# Mutating a nanobody against endoribonuclease L-PSP

The target is endoribonuclease L-PSP from Alphaproteobacteria.

Target sequence: MSLPERFGIIATEQLSISLGTAHRGFVSVCTVPSDTSAGIEGQVAQVLATLDGLLAEAGTGKSRLLTATIWLRRMADYPGMVAAWNRWVDPANPPALTCCRADMARPDILVEIKLTAAR

Starting nanobody sequence: QVQLQESGGGLVQPGGSLRLSCAASGGTVRFVSSSWVRQAPGEGREWVSSIRDSDGATFYADSVKGRFTIARDNVKNTLYLLMDSLKSDDTAVYYCAKLAASSLYGGYSHWGQGTQVTVSS

Here is the predicted structure of the unmutated complex.
Amino acid sequence: MSLPERFGIIATEQLSISLGTAHRGFVSVCTVPSDTSAGIEGQVAQVLATLDGLLAEAGTGKSRLLTATIWLRRMADYPGMVAAWNRWVDPANPPALTCCRADMARPDILVEIKLTAAR
Amino acid sequence: QVQLQESGGGLVQPGGSLRLSCAASGGTVRFVSSSWVRQAPGEGREWVSSIRDSDGATFYADSVKGRFTIARDNVKNTLYLLMDSLKSDDTAVYYCAKLAASSLYGGYSHWGQGTQVTVSS
């Protein structure tokens, strides 16, 4: 039985995660912005750029998305999130989307995005 | 603290070439991914290319495949982007972005200030 592939491995004394994984035709990628001085559109753009790189590393891309889960710290940012998302998404191949309010690990993180994709 | 500084941007004609550099200084950090990301006026950030630090594997956005080459010099601690066959669509600020193995949560943990590339006739 083969092990899943892992990408963007983060290992500290307090946290071990992979920003991306792939197994048997399924890819999952997830991250938050690192530069949280930006407003919602800038934070979303940072996250999506990181996720593009991880998808490419896994051998796939945004035209093969299955699902997107977007957590927002506050729903007042929904219009700004939508604007940044629509500039990025492949309009011919949109994923199934969930967007919900959530508390983030730090208060200055406005968004977290998880994508799944076929490979 | 590690700081990233890009250089090599400028004005170039369509079909021309540029070489961007990103020098890392100010400390020692183990990176797992080293990338170029660009932003055109009025647009979001667009991932361009990455090199995986563990094995040197390279990855490219479809929009730049065959025209751009990412490379690194580990002795000089410098990341490069060789840009050939430049088009007006390549006009953007280009950022060096790196993911540290010690990042607390995710995302590119280190960003440079950016270097402007302008492709016009």

All structures and outcomes here are computed predictions, with nothing measured in a lab.

## 1. Ser102Arg

Ser102, in the binder's CDR3 loop, grazes target Ala11 and Thr12. What does a long, positively charged arginine do here?

Prediction: The modelled interaction is essentially unchanged, and the starting design remains the incumbent, the best so far. Arg102 brushes target Ile10 through Glu13 without forming a salt bridge, and binder Tyr105 gains contact with target Arg106. Position 102 seems too peripheral to matter much.

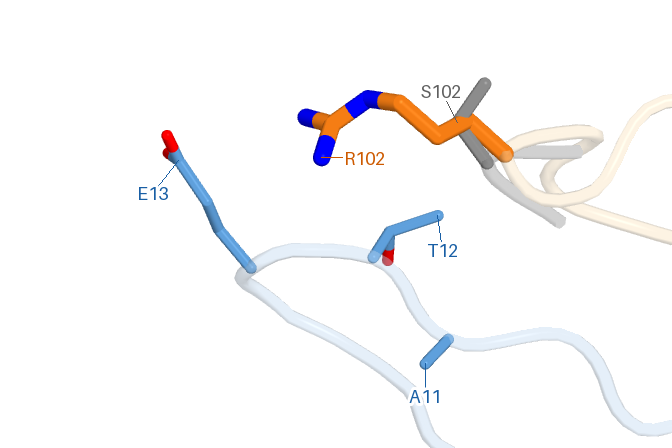
Ser102Arg beside target Ala11, Thr12 and Glu13, with the old side chain gray, the new one orange and target residues blue. In every panel, a dashed line is a polar contact in that particular model; the text counts only contacts that most of the models share.

## 2. Ser50Thr

The binder's CDR2 residue Ser50 has no consistent target contact. Does adding a methyl group matter?

Prediction: Predicted binding is improved, and this variant becomes the incumbent. Thr50 lightly touches Gly53 on a target helix. Binder Tyr108 gains packing against target Ala49, while binder Arg52 loses its packing against target Glu57 but keeps their salt bridge. Threonine may fill a small gap while preserving the hydroxyl.

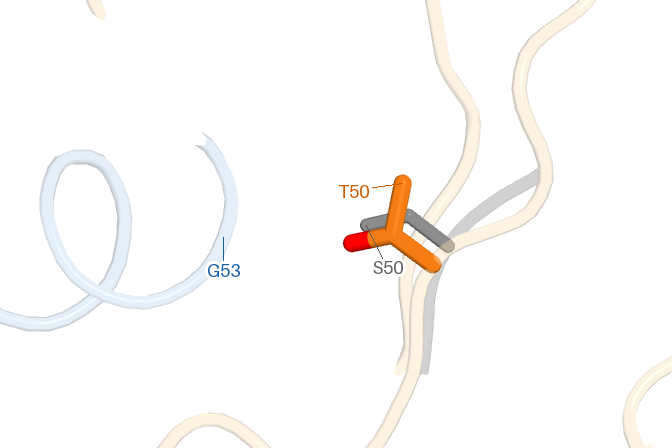
Ser50Thr beside target Gly53.

## 3. Arg52Asn

Binder Arg52, in CDR2, forms a salt bridge with Glu57 on the target helix. How does a shorter, neutral asparagine fare?

Prediction: The mutation is predicted to be severely damaging, so the incumbent stays. The variant cannot be placed reliably on the target. Asparagine lacks arginine's charge and reach, which suggests that the salt bridge anchors the binder.

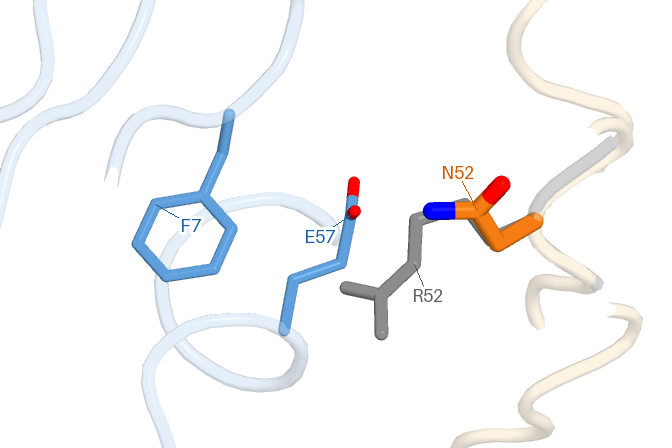
Arg52Asn, with the variant laid onto the earlier design's pose, near target Phe7 and Glu57.

## 4. Ala101Phe + Gly107His

In the binder's CDR3, Ala101 makes a backbone-to-backbone hydrogen bond with target Ala11, and the Gly107 backbone bonds to target Thr31. What happens when both acquire rings?

Prediction: The modelled interaction gets much weaker, and neither mutation is kept. No dependable binding arrangement emerges. Bulky rings may keep the loop's backbone away from the target strands, though the variant does not separate the two effects.

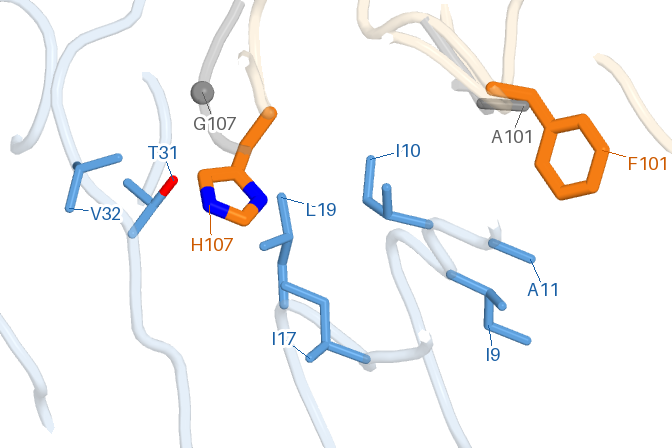
Ala101Phe + Gly107His among target residues including Ile10, Ala11, Leu19 and Thr31.

## 5. Gly106Tyr

The binder's CDR3 residue Gly106 skims target Leu19, Thr31, Val32 and Ser34. What follows from placing tyrosine here?

Prediction: Predicted binding is greatly reduced, and glycine stays. Tyr106 packs against target Leu15, Ile17 and Val32 and hydrogen-bonds to target Glu112. However, binder Tyr105 loses its packing against target Val32, as does binder Tyr108 against target Ala49. The new contacts probably come at the cost of the loop's overall fit.

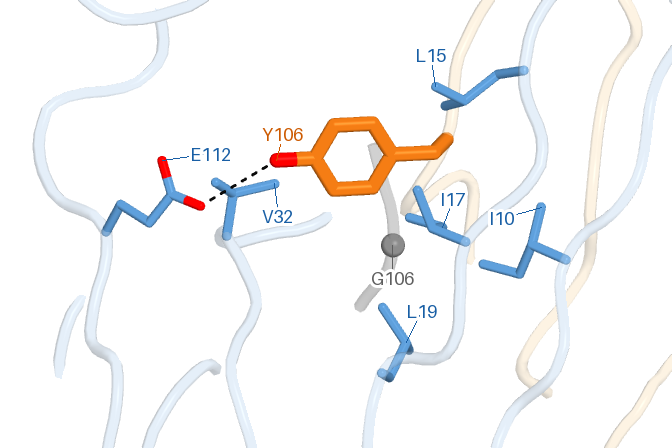
Gly106Tyr, with the old binder laid onto the new pose, near target Leu15, Ile17, Val32 and Glu112.

## 6. Gly106Leu

The same binder glycine still sits lightly against target Leu19, Thr31, Val32 and Ser34. How does aliphatic leucine compare with it?

Prediction: Leucine is also predicted to be strongly damaging and is dropped. Its backbone hydrogen-bonds to target Thr31, but binder Leu99 stops packing against target Ile10. Two different large residues now fare poorly, suggesting that the loop needs glycine's small size or backbone freedom.

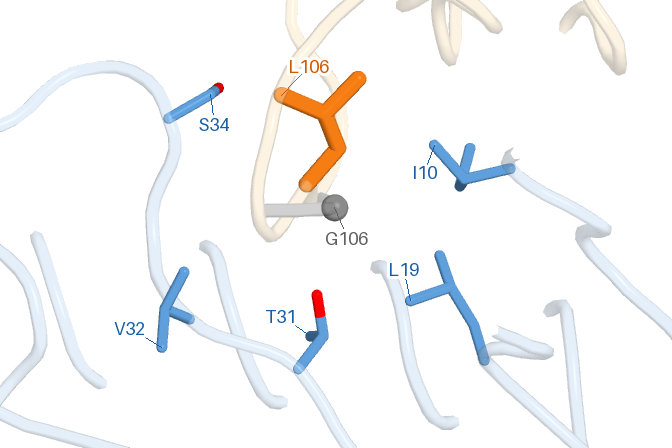
Gly106Leu with target Ile10, Leu19, Thr31, Val32 and Ser34.

## 7. Ala101Trp

Binder Ala101 pairs its backbone with that of Ala11 on a target strand. What is the effect of tryptophan at this CDR3 position?

Prediction: The modelled interaction gets weaker, so alanine is retained. Trp101 rests against target Ile9 and Ala11, and binder Leu104 reaches target Leu15. The backbone hydrogen bond disappears, along with binder Leu99's packing against target Ile10. The large ring plausibly shifts the loop out of alignment with the strand.

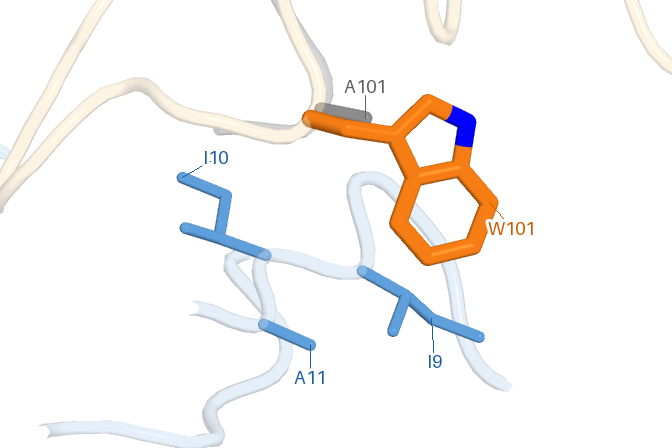
Ala101Trp beside target Ile9, Ile10 and Ala11.

## 8. Thr50Val

Binder Thr50 just reaches target Gly53. Valine has nearly the same shape, with a methyl replacing the hydroxyl. What does the exchange do?

Prediction: Predicted binding is sharply reduced, and threonine stays. Val50 grazes target Gly53 and Glu57, while binder Tyr105 loses its packing against target Ala105. These small shifts do not explain so large a drop. Taken with the serine result, it suggests that both threonine's hydroxyl and its methyl contribute.

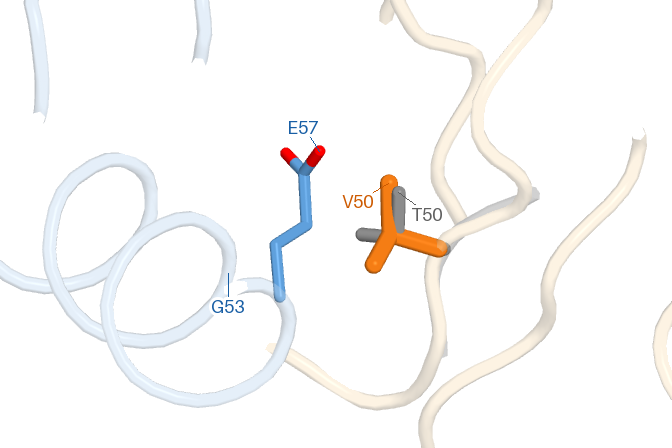
Thr50Val near target Gly53 and Glu57.

## 9. Ser102Arg + Tyr108Pro

In the binder's CDR3, Ser102 brushes target Thr12, while Tyr108 packs against target Ala49 and Thr50 and makes a backbone hydrogen bond to target Ser34. How do arginine and proline fare together?

Prediction: The modelled interaction gets much stronger, and both mutations enter the incumbent. Pro108 keeps the contacts with target Ser34 and Thr50, and Arg102 only skims target Ala11 through Glu13. Binder Leu99 gains packing against target Gly8. In the binder's framework, Arg45 gains a salt bridge with target Asp35, and Trp111 a hydrogen bond to target Ser34. Binder positions 37 and 108 no longer pack against target Ala49.

Proline may stiffen the loop in a shape that seats the framework better. Ser102Arg alone made little difference in the starting design, which points toward proline, but Tyr108Pro is not tested by itself.

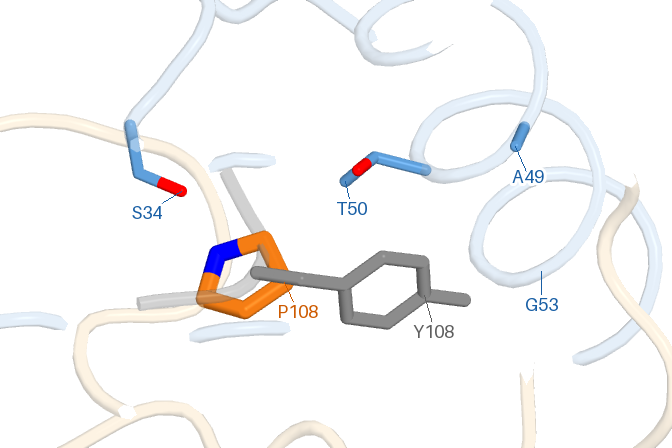
Tyr108Pro with target Ser34, Ala49, Thr50 and Gly53.

## 10. Ser103Met

The binder's CDR3 residue Ser103 lies against target Ile10. What does a longer, hydrophobic methionine do beside this nonpolar neighbor?

Prediction: Methionine is predicted to be highly damaging, and the incumbent stands. Met103 still contacts target Ile10, now joined by binder Pro108, and binder Val37 regains target Ala49. But binder Leu99 loses target Gly8 and Ile10, and binder Arg45 trades its salt bridge for packing against target Ala45. The extra length appears to displace more valuable contacts.

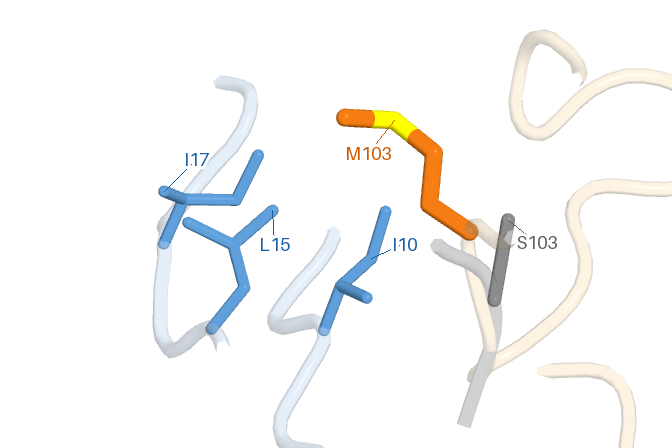
Ser103Met near target Ile10, Leu15 and Ile17.

## 11. Leu99Tyr

Binder Leu99, in CDR3, nestles against target Gly8 and Ile10. How does an aromatic side chain perform here?

Prediction: Predicted binding is greatly reduced, and leucine is kept. The variant has no trustworthy placement from which to read contacts. Tyrosine may be too large and rigid for the space that leucine fills.

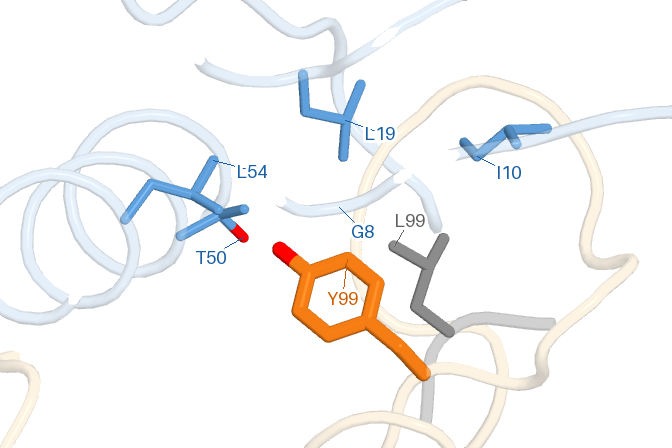
Leu99Tyr among target Gly8, Ile10, Leu19, Thr50 and Leu54.

## 12. Leu99Lys

Lysine is flexible, with a charged tip. What happens when it replaces binder Leu99 against target Gly8 and Ile10?

Prediction: The modelled interaction gets far weaker, leaving the incumbent in place. Lys99 finds no lasting target contact. The binder also loses three polar links: Arg45 to target Asp35, Ala101 to target Ala11, and Gly107 to target Thr31. Burying a charge on this nonpolar patch is probably costly, and leucine's packing may support the surrounding interface.

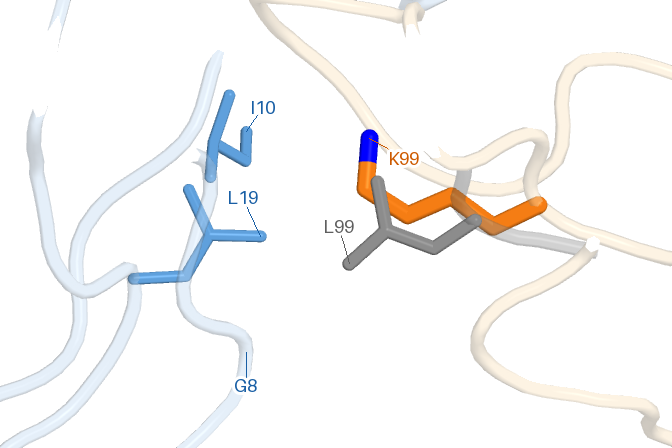
Leu99Lys with target Gly8, Ile10 and Leu19.

## 13. Tyr105Lys

The binder's CDR3 residue Tyr105 leans on target Val32 and Ala105. What does lysine do at this position?

Prediction: The mutation is predicted to be advantageous and joins the incumbent. Lys105 packs against target Ser34, and binder Leu104 gains contact with target Thr12. The backbone hydrogen bond to target Thr31 passes from binder Gly107 to Gly106. No new salt bridge appears, so the benefit may come from a resettled loop more than from charge.

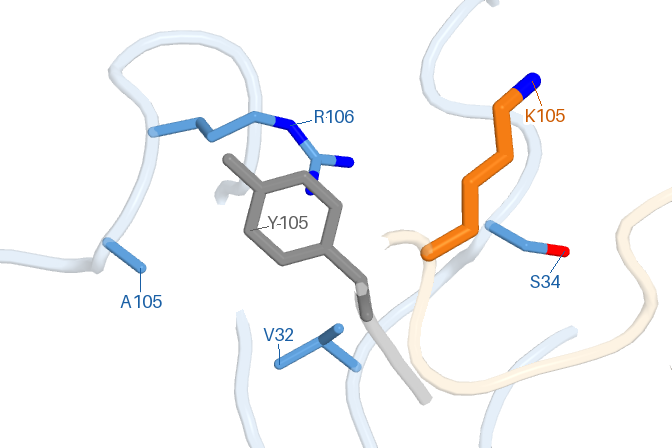
Tyr105Lys near target Val32, Ser34, Ala105 and Arg106.

## 14. Arg52Asn

Binder Arg52 still pairs with target Glu57. With three CDR3 mutations now in place, what is the effect of asparagine?

Prediction: Predicted binding is again severely reduced, and arginine stays. As before, no reliable bound arrangement is found. The gains from the CDR3 mutations apparently cannot replace this CDR2 salt bridge.

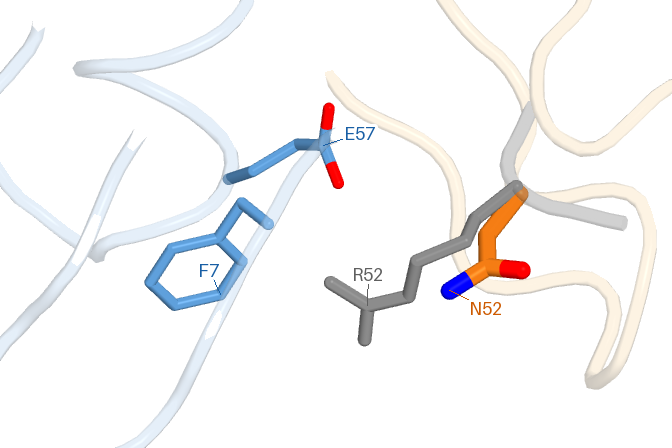
Arg52Asn, with the variant overlaid on the earlier design's pose, beside target Phe7 and Glu57.

## 15. Leu104Ile

Binder Leu104, in CDR3, rests against target Thr12. Does moving its branch point closer to the backbone matter?

Prediction: Isoleucine is predicted to be tolerated, with no clear gain, so the incumbent keeps leucine. Ile104 makes the same contact with target Thr12, suggesting that either hydrophobic shape serves.

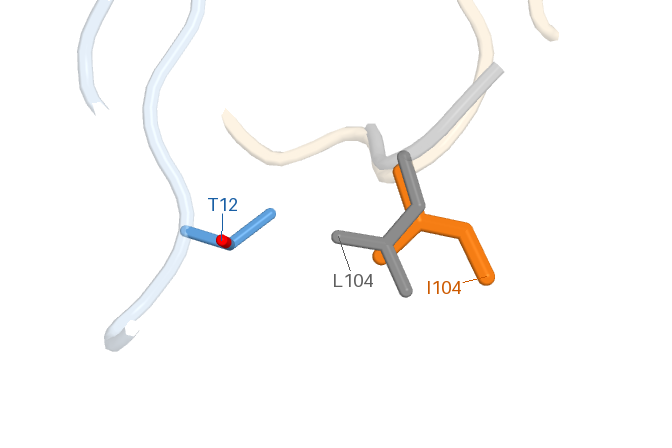
Leu104Ile beside target Thr12.

## 16. Lys105Tyr + Gly106Leu

Binder Lys105 contacts target Ser34, and the backbone of binder Gly106 bonds to target Thr31. What results from restoring tyrosine with a leucine next to it?

Prediction: The modelled interaction gets much weaker, and the pair is discarded. Tyr105 meets target Arg106, while Leu106 keeps the backbone bond and packs against target Leu15 and Ile17. Binder Arg45 loses its salt bridge, and binder Leu104 loses target Thr12. Both mutations may contribute, since one reverses an earlier gain and the other was damaging alone.

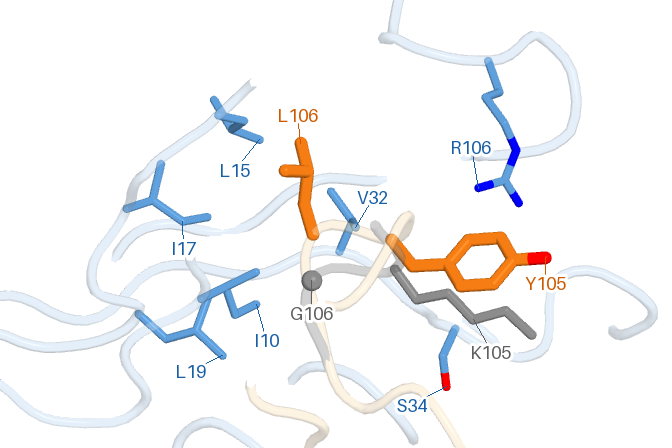
Lys105Tyr + Gly106Leu among target residues including Leu15, Ile17, Ser34 and Arg106.

## What the target wants from a binder

The best design is variant 13, carrying Ser50Thr + Ser102Arg + Tyr105Lys + Tyr108Pro. Its predicted binding is greatly improved over the start, and its interface is modelled with confidence.

Final sequence: QVQLQESGGGLVQPGGSLRLSCAASGGTVRFVSSSWVRQAPGEGREWVSTIRDSDGATFYADSVKGRFTIARDNVKNTLYLLMDSLKSDDTAVYYCAKLAARSLKGGPSHWGQGTQVTVSS

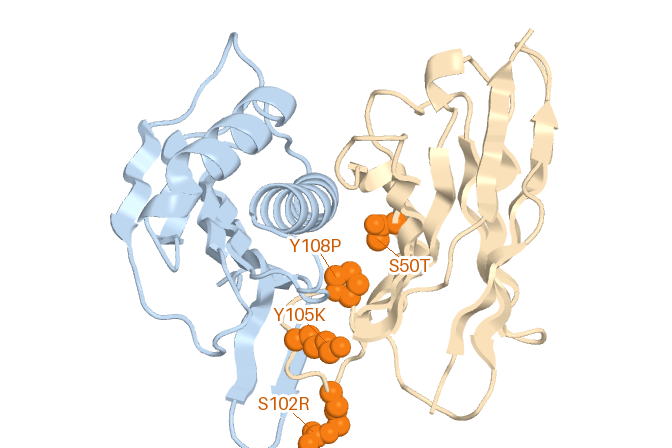
The whole final complex, with the target pale blue, the binder pale orange and side chains that differ from the start as orange spheres.

Along the target helix, the predictions favor a long, positive Arg52 on the binder to pair with target Glu57, and a small, hydroxyl-bearing Thr50 near target Gly53. Binder Trp47 and Phe59 supply aromatic packing on this helix, binder Trp111 meets target Gln46, and binder Arg45 pairs with target Asp35 in a nearby loop, though no variant mutates these four.

In CDR3, the predictions favor a medium-sized, aliphatic Leu99 against target Gly8, Ile10 and Leu19. They also favor small residues at binder positions 101, 103 and 106, with the Ala101 and Gly106 backbones bonding to target Ala11 and Thr31, respectively. Beside target Ser34, they prefer binder Lys105 to tyrosine, and probably Pro108 as well. Binder position 102 accepts serine or arginine, and 104 accepts leucine or isoleucine.

The changes to avoid, according to these predictions, are removing the binder's Arg52 salt bridge, replacing Thr50 with valine, putting a charge or ring at 99, and enlarging 101, 103 or 106. Added bulk in this loop often makes new contacts while costing ones that appear to matter more.